# Antibody Fv designs against an actinomycete VOC domain protein

The target was a VOC domain-containing protein from Actinomycetes, and the sequence used may represent one domain of it.

Target sequence: MTVTLNHTIVPAADHREAARFFASVMGLEELPPAGRNGHFAPVRVNDTLTLDFMTVTDPEGHHLAFDVDPATFDAILSRIRTAGIPYGNDPTRPDNSRTDHPLCPRGLFFQDETGNLYEVMSPA

Starting Fv: VH: EVQLVESGGGLVQPGGSLRLSCAASGFSISDYDIHWVRQAPGKGLEWVASINDDGDTISYADSVKGRFTISADTSKNTAYLQMNSLRAEDTAVYYCAREEEYEDDDPYYIGYKIDYWGQGTLVTVSS VL: DIQMTQSPSSLSASVGDRVTITCRASQSISKDLAWYQQKPGKAPKLLIYSASTLQSGVPSRFSGSRSGTDFTLTISSLQPEDFATYYCQQNYDDPLTFGQGTKVEIK

Here is the predicted structure of the unmutated complex.
Amino acid sequence: MTVTLNHTIVPAADHREAARFFASVMGLEELPPAGRNGHFAPVRVNDTLTLDFMTVTDPEGHHLAFDVDPATFDAILSRIRTAGIPYGNDPTRPDNSRTDHPLCPRGLFFQDETGNLYEVMSPA
Amino acid sequence: EVQLVESGGGLVQPGGSLRLSCAASGFSISDYDIHWVRQAPGKGLEWVASINDDGDTISYADSVKGRFTISADTSKNTAYLQMNSLRAEDTAVYYCAREEEYEDDDPYYIGYKIDYWGQGTLVTVSS
Amino acid sequence: DIQMTQSPSSLSASVGDRVTITCRASQSISKDLAWYQQKPGKAPKLLIYSASTLQSGVPSRFSGSRSGTDFTLTISSLQPEDFATYYCQQNYDDPLTFGQGTKVEIK
Repeated sequence: MTVTLNHTIVPAADHREAARFFASVMGLEELPPAGRNGHFAPVRVNDTLTLDFMTVTDPEGHHLAFDVDPATFDAILSRIRTAGIPYGNDPTRPDNSRTDHPLCPRGLFFQDETGNLYEVMSPA
Repeated sequence: EVQLVESGGGLVQPGGSLRLSCAASGFSISDYDIHWVRQAPGKGLEWVASINDDGDTISYADSVKGRFTISADTSKNTAYLQMNSLRAEDTAVYYCAREEEYEDDDPYYIGYKIDYWGQGTLVTVSS
Repeated sequence: DIQMTQSPSSLSASVGDRVTITCRASQSISKDLAWYQQKPGKAPKLLIYSASTLQSGVPSRFSGSRSGTDFTLTISSLQPEDFATYYCQQNYDDPLTFGQGTKVEIK
């Protein structure tokens, strides 16, 4: 028996900007606009999962966590540092510039302007 | 007062061209979607084309694809419908209409309503 | 394309009658349905949007309801100014489509 998450909506103040920010940090592919009048900005996470960024009024940020391999973690961290994006090791301290994560050898949290909290976890 | 005023209709031979204008007042077309809807004499309403507020999403009915082009000029607050290769079945009153995007208490629902229409301009395609 | 099947195509009624017009979508359209009134020689006028929400300035005798893909416009007590043609329209997906219309005539 196999159940996989196919897609989910990520709320944003500006869905195109949020999708671009997330995709650029994570090294993922933005897809063409979807939905009536392009109200989804999709980002392909992997072969089975798409995130649909959607502009909503007064968005409440979501917390999403991702498992990545150590090379992917290094690439993400390098892009975060180069861009000057705040990051940290704790959901309440996403700006302390640490990667010693309580649940894995290395992890980090960063936020977009909407307040979505993105967590990246590496086994090494 | 919100108004839409169509112009440019008239008598044209098959294969001819016309350009319709939709002059808006009381609102900016850069904030709304604009639609063209037509009604053949004695018949019902048929959607023709739309352009969104940013001008980057354009849609056409299959019956007019490749022949009609919708556009907008925000500096003149006017939308246009360029109609080429006209056919007898294109004979109709052409309305332009404004569509508002709205939200309700579901943050993931996007609703649409066409709340204002012009009075229409008649296009007659006859040999 | 989403087909909107409207019934009846015409009806005769007297002032004060309760009038019911139905519209069926060929697939789910959520609540994305509008009702319009059109008088001869005039543009359509929006009555109801989102299946049941009354447009500002429209008398409360007009109401809309939904059951699955079946939508209903009701006029609770027909007035002389309500003799017109009524159209439903889905705005769930492109192309936007209308029902064929219901002409409400004086009996």

The site comprised a target loop running from Pro33 to His39, the helical residue Arg16, and a neighbouring patch that included Ile9, Met54 and Val56. Binder residues are marked VH or VL, and numbering is sequential along each chain, following no antibody scheme. All structures and binding outcomes here were computed, so each is a prediction and none a measurement.

## The hydrophobic patch and CDR-H2

Trial 1 combined VH Tyr108Gln with VL Asp94Ser. The CDR-H3 tyrosine had rested against target Ile9 and Val56, while the CDR-L3 aspartate only grazed target Arg36. The pair was predicted to bind far worse than the starting design. No reliable pose emerged. Putting a polar amide against hydrophobic side chains may have been costly, but so may removing a negative charge near the arginine.

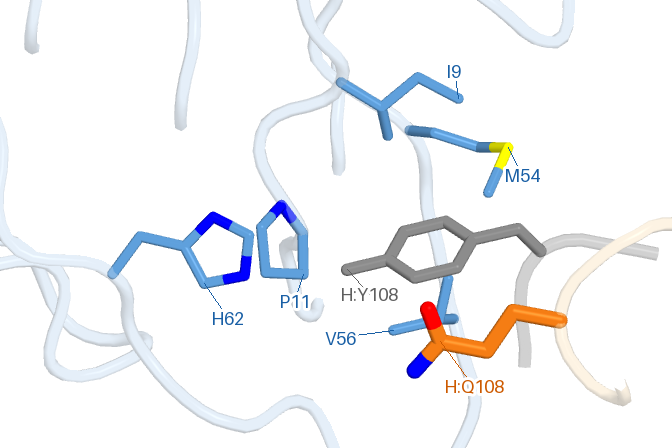
VH Tyr108Gln near target Ile9, Met54 and Val56, with the old side chain in gray, the new one in orange and target residues in blue. Here and below, any dashes link polar atoms that lie close in one sampled model; some don't hold up in repeat predictions, and the text doesn't count them.

Trial 2 made VH Asp54Asn and VH Thr57Tyr in CDR-H2. The aspartate had no lasting target contact, and the threonine lay against target Asn37. Predicted binding improved, and this design became the running best. VH Asn54 now touched target Arg16, and VH Tyr57 spread across target Pro33, Asn37 and Gly38. VH Asp33 and VH Asn52 also settled against target Asn37, the latter hydrogen bonding to its backbone. A flat ring plausibly suits the exposed surface of a proline- and glycine-rich loop, although neither mutation was tested alone.

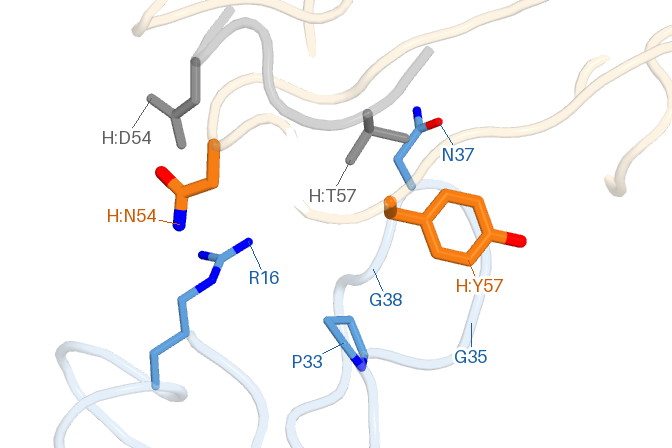
VH Thr57Tyr and VH Asp54Asn with target Arg16, Pro33, Asn37 and Gly38.

## CDR-H3 and its neighbours at the target loop

Trial 3 tested VH Glu99Ala, removing a CDR-H3 carboxylate that formed a salt bridge with target Arg36 and a hydrogen bond with target Asn37. The mutant came out behind the running best in the prediction. Alanine made no steady contact, and VH Asp33 and VH Asn52 lost their packing on target Asn37. New hydrogen bonds to target His62 and the Arg36 backbone apparently could not compensate, suggesting that the glutamate both balanced the arginine's charge and positioned the loop.

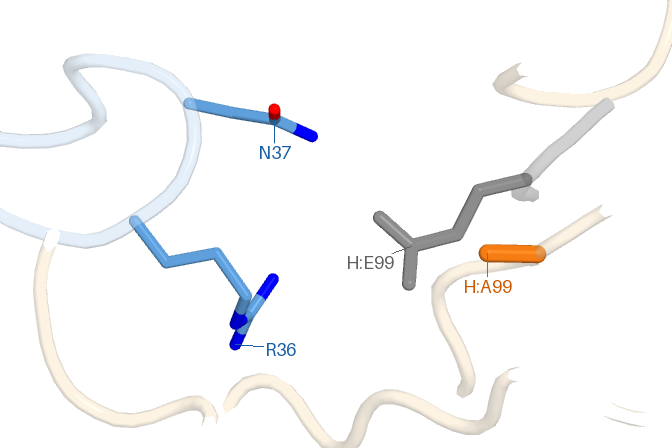
VH Glu99Ala beside target Arg36 and Asn37.

In trial 4, VH Asn52Lys accompanied VH Glu99Asp. The asparagine had packed against target Asn37 and bonded to its backbone, while the glutamate held target Arg36 and Asn37. The modelled interaction got weaker. The pose was too uncertain to assign contacts. Aspartate keeps the charge but may lack the reach, and lysine adds positive charge to a site already bearing arginines. Either could have been responsible.

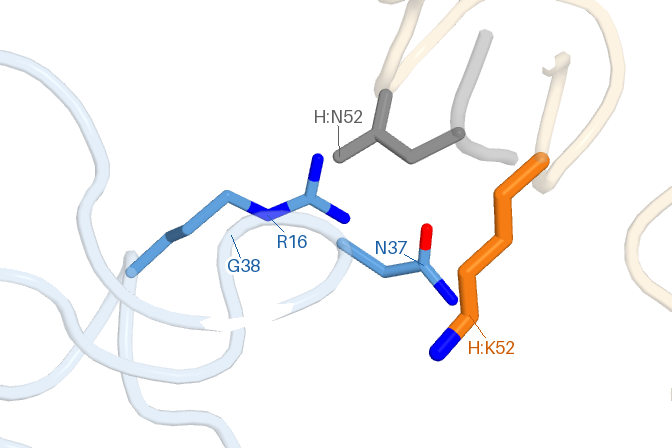
VH Asn52Lys near target Arg16, Asn37 and Gly38.

Trial 5 paired VH Asp53Tyr with VH Tyr112Gln. The CDR-H2 aspartate had no consistent partner, whereas the CDR-H3 tyrosine packed against target Arg36 and Asn37 and hydrogen bonded to the Arg36 backbone and His39. This variant was predicted to bind worse. It yielded no trustworthy pose. Loss of the well-connected ring seems the likelier cause, but the added bulk at VH position 53 could not be excluded.

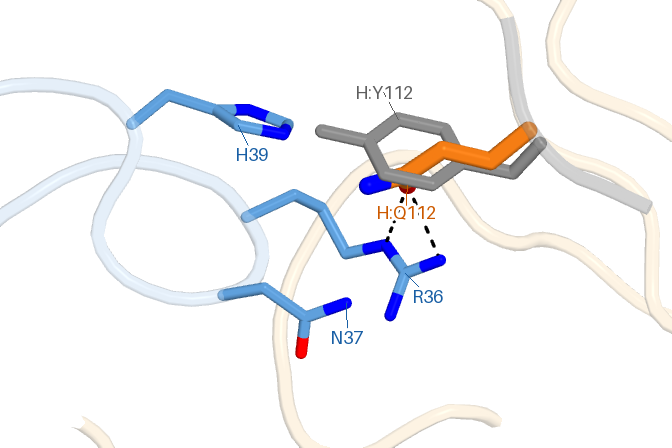
VH Tyr112Gln alongside target Arg36, Asn37 and His39.

Trial 6 changed a single residue, VH Tyr108Met, where the ring had covered target Ile9 and Val56. Predicted binding was reduced. Methionine kept contact with target Ile9 but exchanged Val56 for Met54. Taken with the earlier glutamine variant, this suggests that the patch prefers a broad aromatic ring to a flexible chain, even a hydrophobic one.

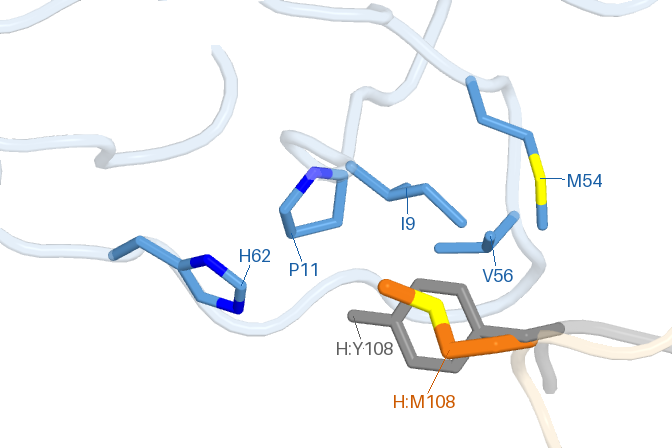
VH Tyr108Met among target Ile9, Pro11, Met54, Val56 and His62.

Trial 7 introduced VH Asn52Thr and VH Glu99Tyr, replacing the hydrogen bond partner of the target Asn37 backbone and the salt bridge partner of target Arg36. The design scored below the running best in predicted binding. Threonine still touched target Asn37 but without the hydrogen bond, and tyrosine only brushed target Arg36. VH His35 gained a hydrogen bond to that arginine, while VL Asn91 lost one. The changes probably traded away well-placed polar interactions for looser contact.

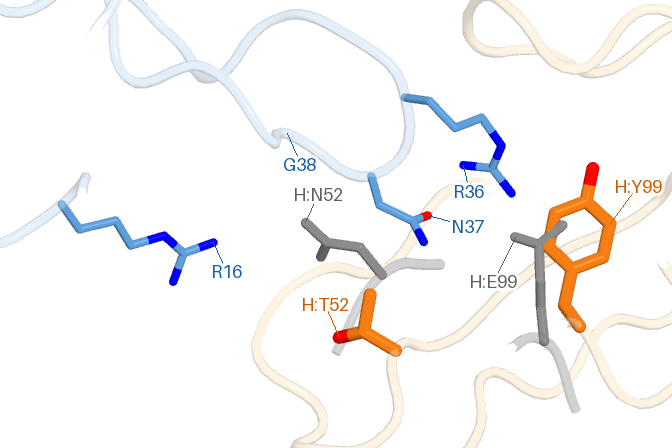
VH Asn52Thr and VH Glu99Tyr with target Arg16, Arg36, Asn37 and Gly38.

## CDR-H1 and the edges of the contact

Trial 8 made VH Asp33His in CDR-H1, where the aspartate had both hydrogen bonded to and packed against target Asn37. The mutant was predicted to bind far better and took over as the running best. Histidine kept the packing without the hydrogen bond, and VH Tyr57 extended onto target Gly35. The ring may have fitted the asparagine more closely, or spared the cost of burying a carboxylate, though the contacts only partly explain so large a gain.

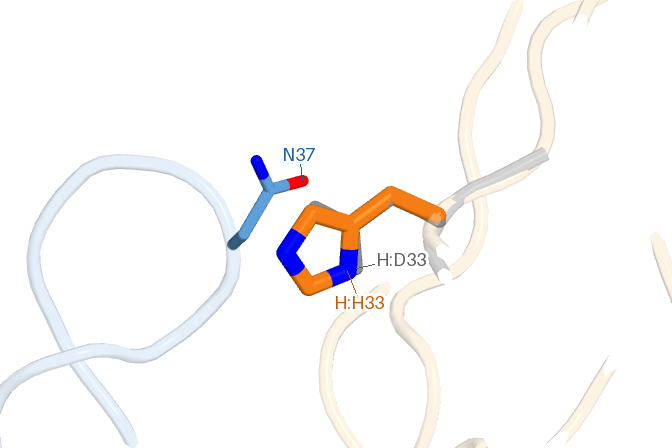
VH Asp33His next to target Asn37.

Trial 9 tested VH Pro107Leu at a CDR-H3 position that lightly touched target Met54 and Val56. The modelled interaction became much weaker. Leucine found no stable contact, VH Ile110 left target His39, and VH Tyr57 left target Gly35, although VH Glu103 gained a hydrogen bond to the target Thr57 backbone. Proline restricts backbone motion, so its value probably lay in shaping CDR-H3.

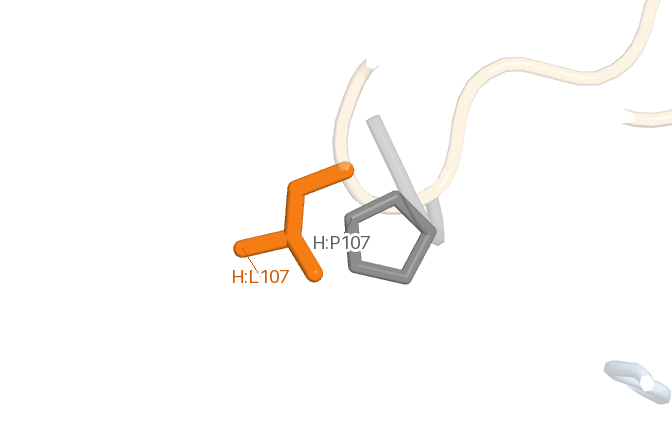
VH Pro107Leu, with the old binder overlaid on the new pose and no target residue near enough to show.

In trial 10, VL Tyr92Glu replaced a CDR-L3 residue in marginal contact with target Arg36. Predicted binding was essentially unchanged, and the running best was kept. The glutamate stayed just as peripheral and formed no salt bridge. An opposite charge seemingly adds little unless it is placed to meet the arginine.

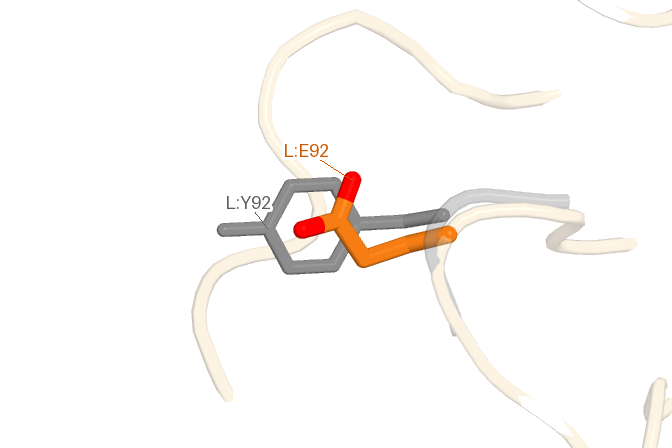
VL Tyr92Glu, with no target residue close enough to be drawn.

## The surroundings of Arg36 and Arg16

Trial 11 combined VH Glu99Trp with VH Tyr112Gln. Both original residues had engaged target Arg36 and Asn37, and the tyrosine also reached target His39. The pair came out far behind in the prediction. Tryptophan made no steady contact, glutamine offered only a hydrogen bond to target Asn37, and VL Leu96 lost its packing on target Arg36. The arginine was thus deprived of both charge pairing and cover, which likely accounts for the drop.

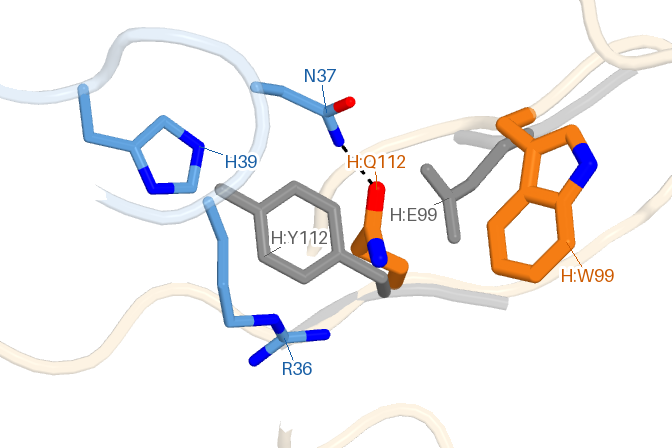
VH Tyr112Gln and VH Glu99Trp around target Arg36, Asn37 and His39.

Trial 12 brought together VH His35Tyr and VH Ile110Gly. The CDR-H1 histidine had skimmed target Arg36, and the CDR-H3 isoleucine had sat against target His39 and Met54. Predicted binding was sharply reduced. The complex could not be placed with confidence. Glycine removes hydrophobic packing and loosens a loop, while tyrosine might have crowded the arginine, and the two effects could not be separated.

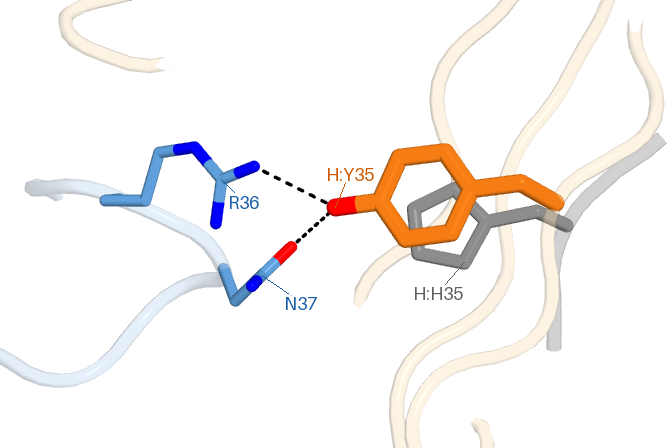
VH His35Tyr near target Arg36 and Asn37.

Trial 13 made VH Asp56Met, at the CDR-H2 position that formed a salt bridge with target Arg16. The mutant was predicted to bind worse. Methionine lay against the arginine, and VH Tyr57 slipped off target Gly35. Nonpolar contact appeared to be a poor substitute for charge pairing here.

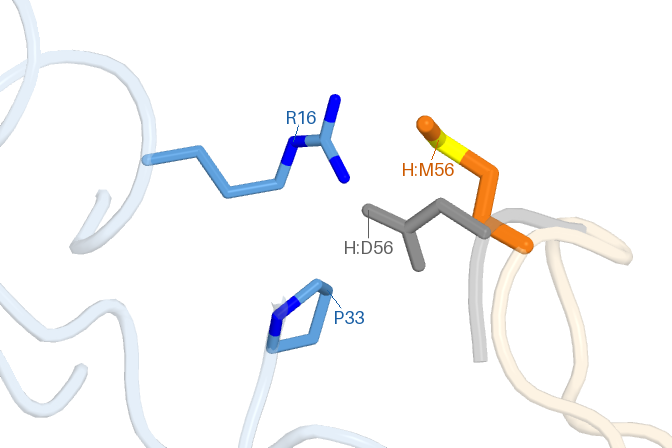
VH Asp56Met with target Arg16 and Pro33.

Trial 14 paired VH Ser50Ala with VH Pro107Ser. The CDR-H2 serine had only slight contact with target Asn37, as did the proline with target Met54 and Val56. In predicted binding, the design scored far below the running best. No dependable pose was obtained. Together with the leucine variant, this fitted a structural role for the proline, although the alanine may have contributed.

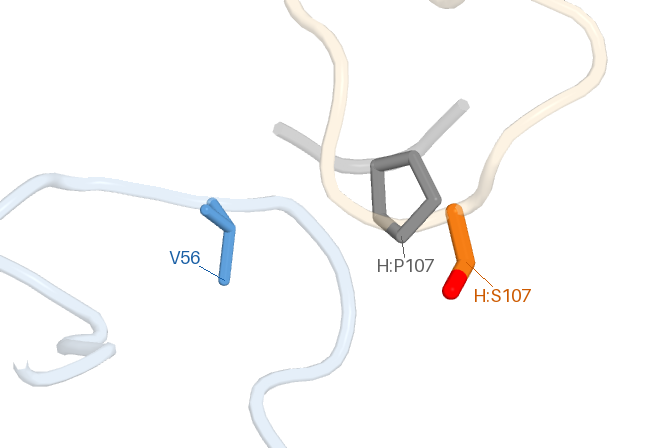
VH Pro107Ser near target Val56.

Trial 15 introduced VH Asn52Phe and VH Asp56Gly, whose predecessors had bonded to the target Asn37 backbone and to target Arg16, respectively. The modelled interaction weakened greatly. Phenylalanine touched target Asn37 but could not supply the hydrogen bond, and glycine made no lasting contact. VH Glu99 and VH Glu103 lost hydrogen bonds to target Asn37 and Thr57, while VH His33 gained one to Asn37. Removing both polar anchors from CDR-H2 probably disturbed the wider fit.

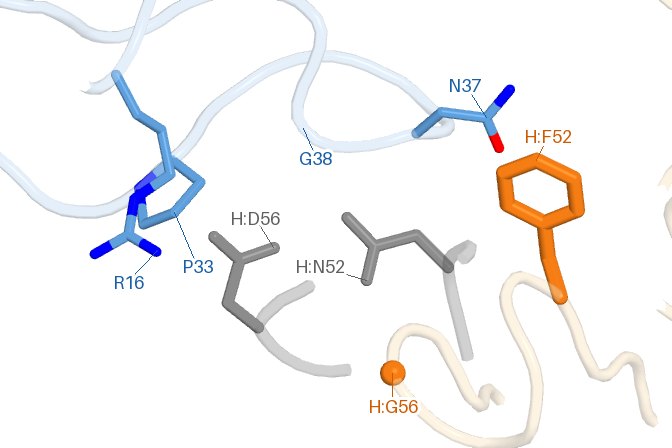
VH Asn52Phe and VH Asp56Gly with target Arg16, Pro33, Asn37 and Gly38.

## CDR-L3 and the flanks of CDR-H3

Trial 16 combined VH Glu100Ser with VL Asn91Ser. The glutamate had no steady target partner, and the asparagine made a backbone hydrogen bond with target Arg36. The pair came out ahead in the prediction and became the running best. VH Ser100 likewise stayed clear of the target, and VL Ser91 preserved the backbone bond. The contacts did not explain the gain, though smaller side chains may have eased the packing of the binder's own loops.

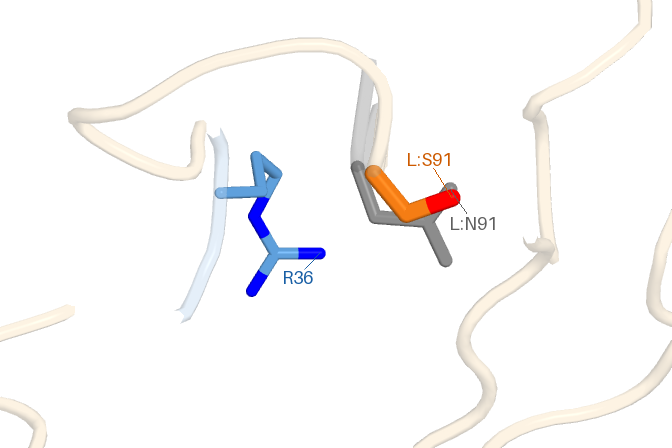
VL Asn91Ser beside target Arg36.

Trial 17 tested VH Glu103Leu with VL Leu96Trp. The glutamate had hydrogen bonded to target Thr57, and the leucine had packed against target Arg36. This design was predicted to bind far worse. VH Leu103 barely reached the threonine, and VL Trp96 only grazed target Asn37. VH His33 and VH Asn52 lost their packing on Asn37, despite new polar contacts elsewhere, including those from VH Asp53 and VH Asn54 to target Arg16. The bulky tryptophan may have displaced the target loop, but the lost glutamate bond could also have mattered.

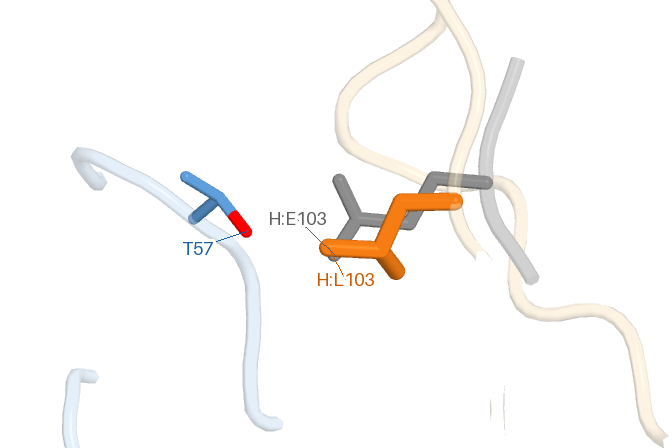
VH Glu103Leu next to target Thr57.

## The interface as a whole

The best design overall came from trial 16 and carried VH Asp33His, Asp54Asn, Thr57Tyr and Glu100Ser, plus VL Asn91Ser. It was predicted to bind far better than the start, with a confidently modelled interface.

Final Fv: VH: EVQLVESGGGLVQPGGSLRLSCAASGFSISDYHIHWVRQAPGKGLEWVASINDNGDYISYADSVKGRFTISADTSKNTAYLQMNSLRAEDTAVYYCARESEYEDDDPYYIGYKIDYWGQGTLVTVSS VL: DIQMTQSPSSLSASVGDRVTITCRASQSISKDLAWYQQKPGKAPKLLIYSASTLQSGVPSRFSGSRSGTDFTLTISSLQPEDFATYYCQQSYDDPLTFGQGTKVEIK

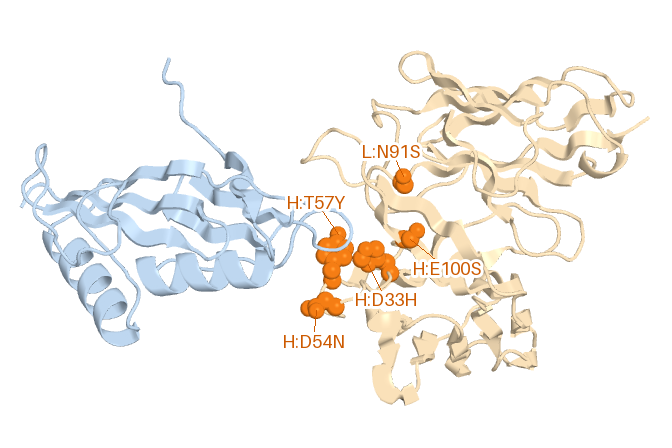
The final complex, with the target in pale blue, the binder in pale orange and side chains that differ from the start as orange spheres.

The predictions favored a close fit around target Arg36 and Asn37. In the final model, VH Glu99 and VL Asp94 paired with the arginine's charge, VH Tyr112 and VL Leu96 packed against it, and VL Ser91 bonded to it through the backbone. Around target Asn37, the favored arrangement was histidine at VH 33, asparagine at VH 52 and tyrosine at VH 57. Of these residues, only VH Glu99 and VH His33 were supported by single mutations.

On either side of that loop, the predictions favored aspartate at VH 56 for target Arg16 and an aromatic ring at VH 108 for the patch around target Ile9 and Val56, with VH Ile110 covering target His39 and Met54. They argued against neutralizing VH Glu99 or VH Asp56, against replacing VH Pro107 however slight its contact, and, more tentatively, against adding bulk beside target Arg36.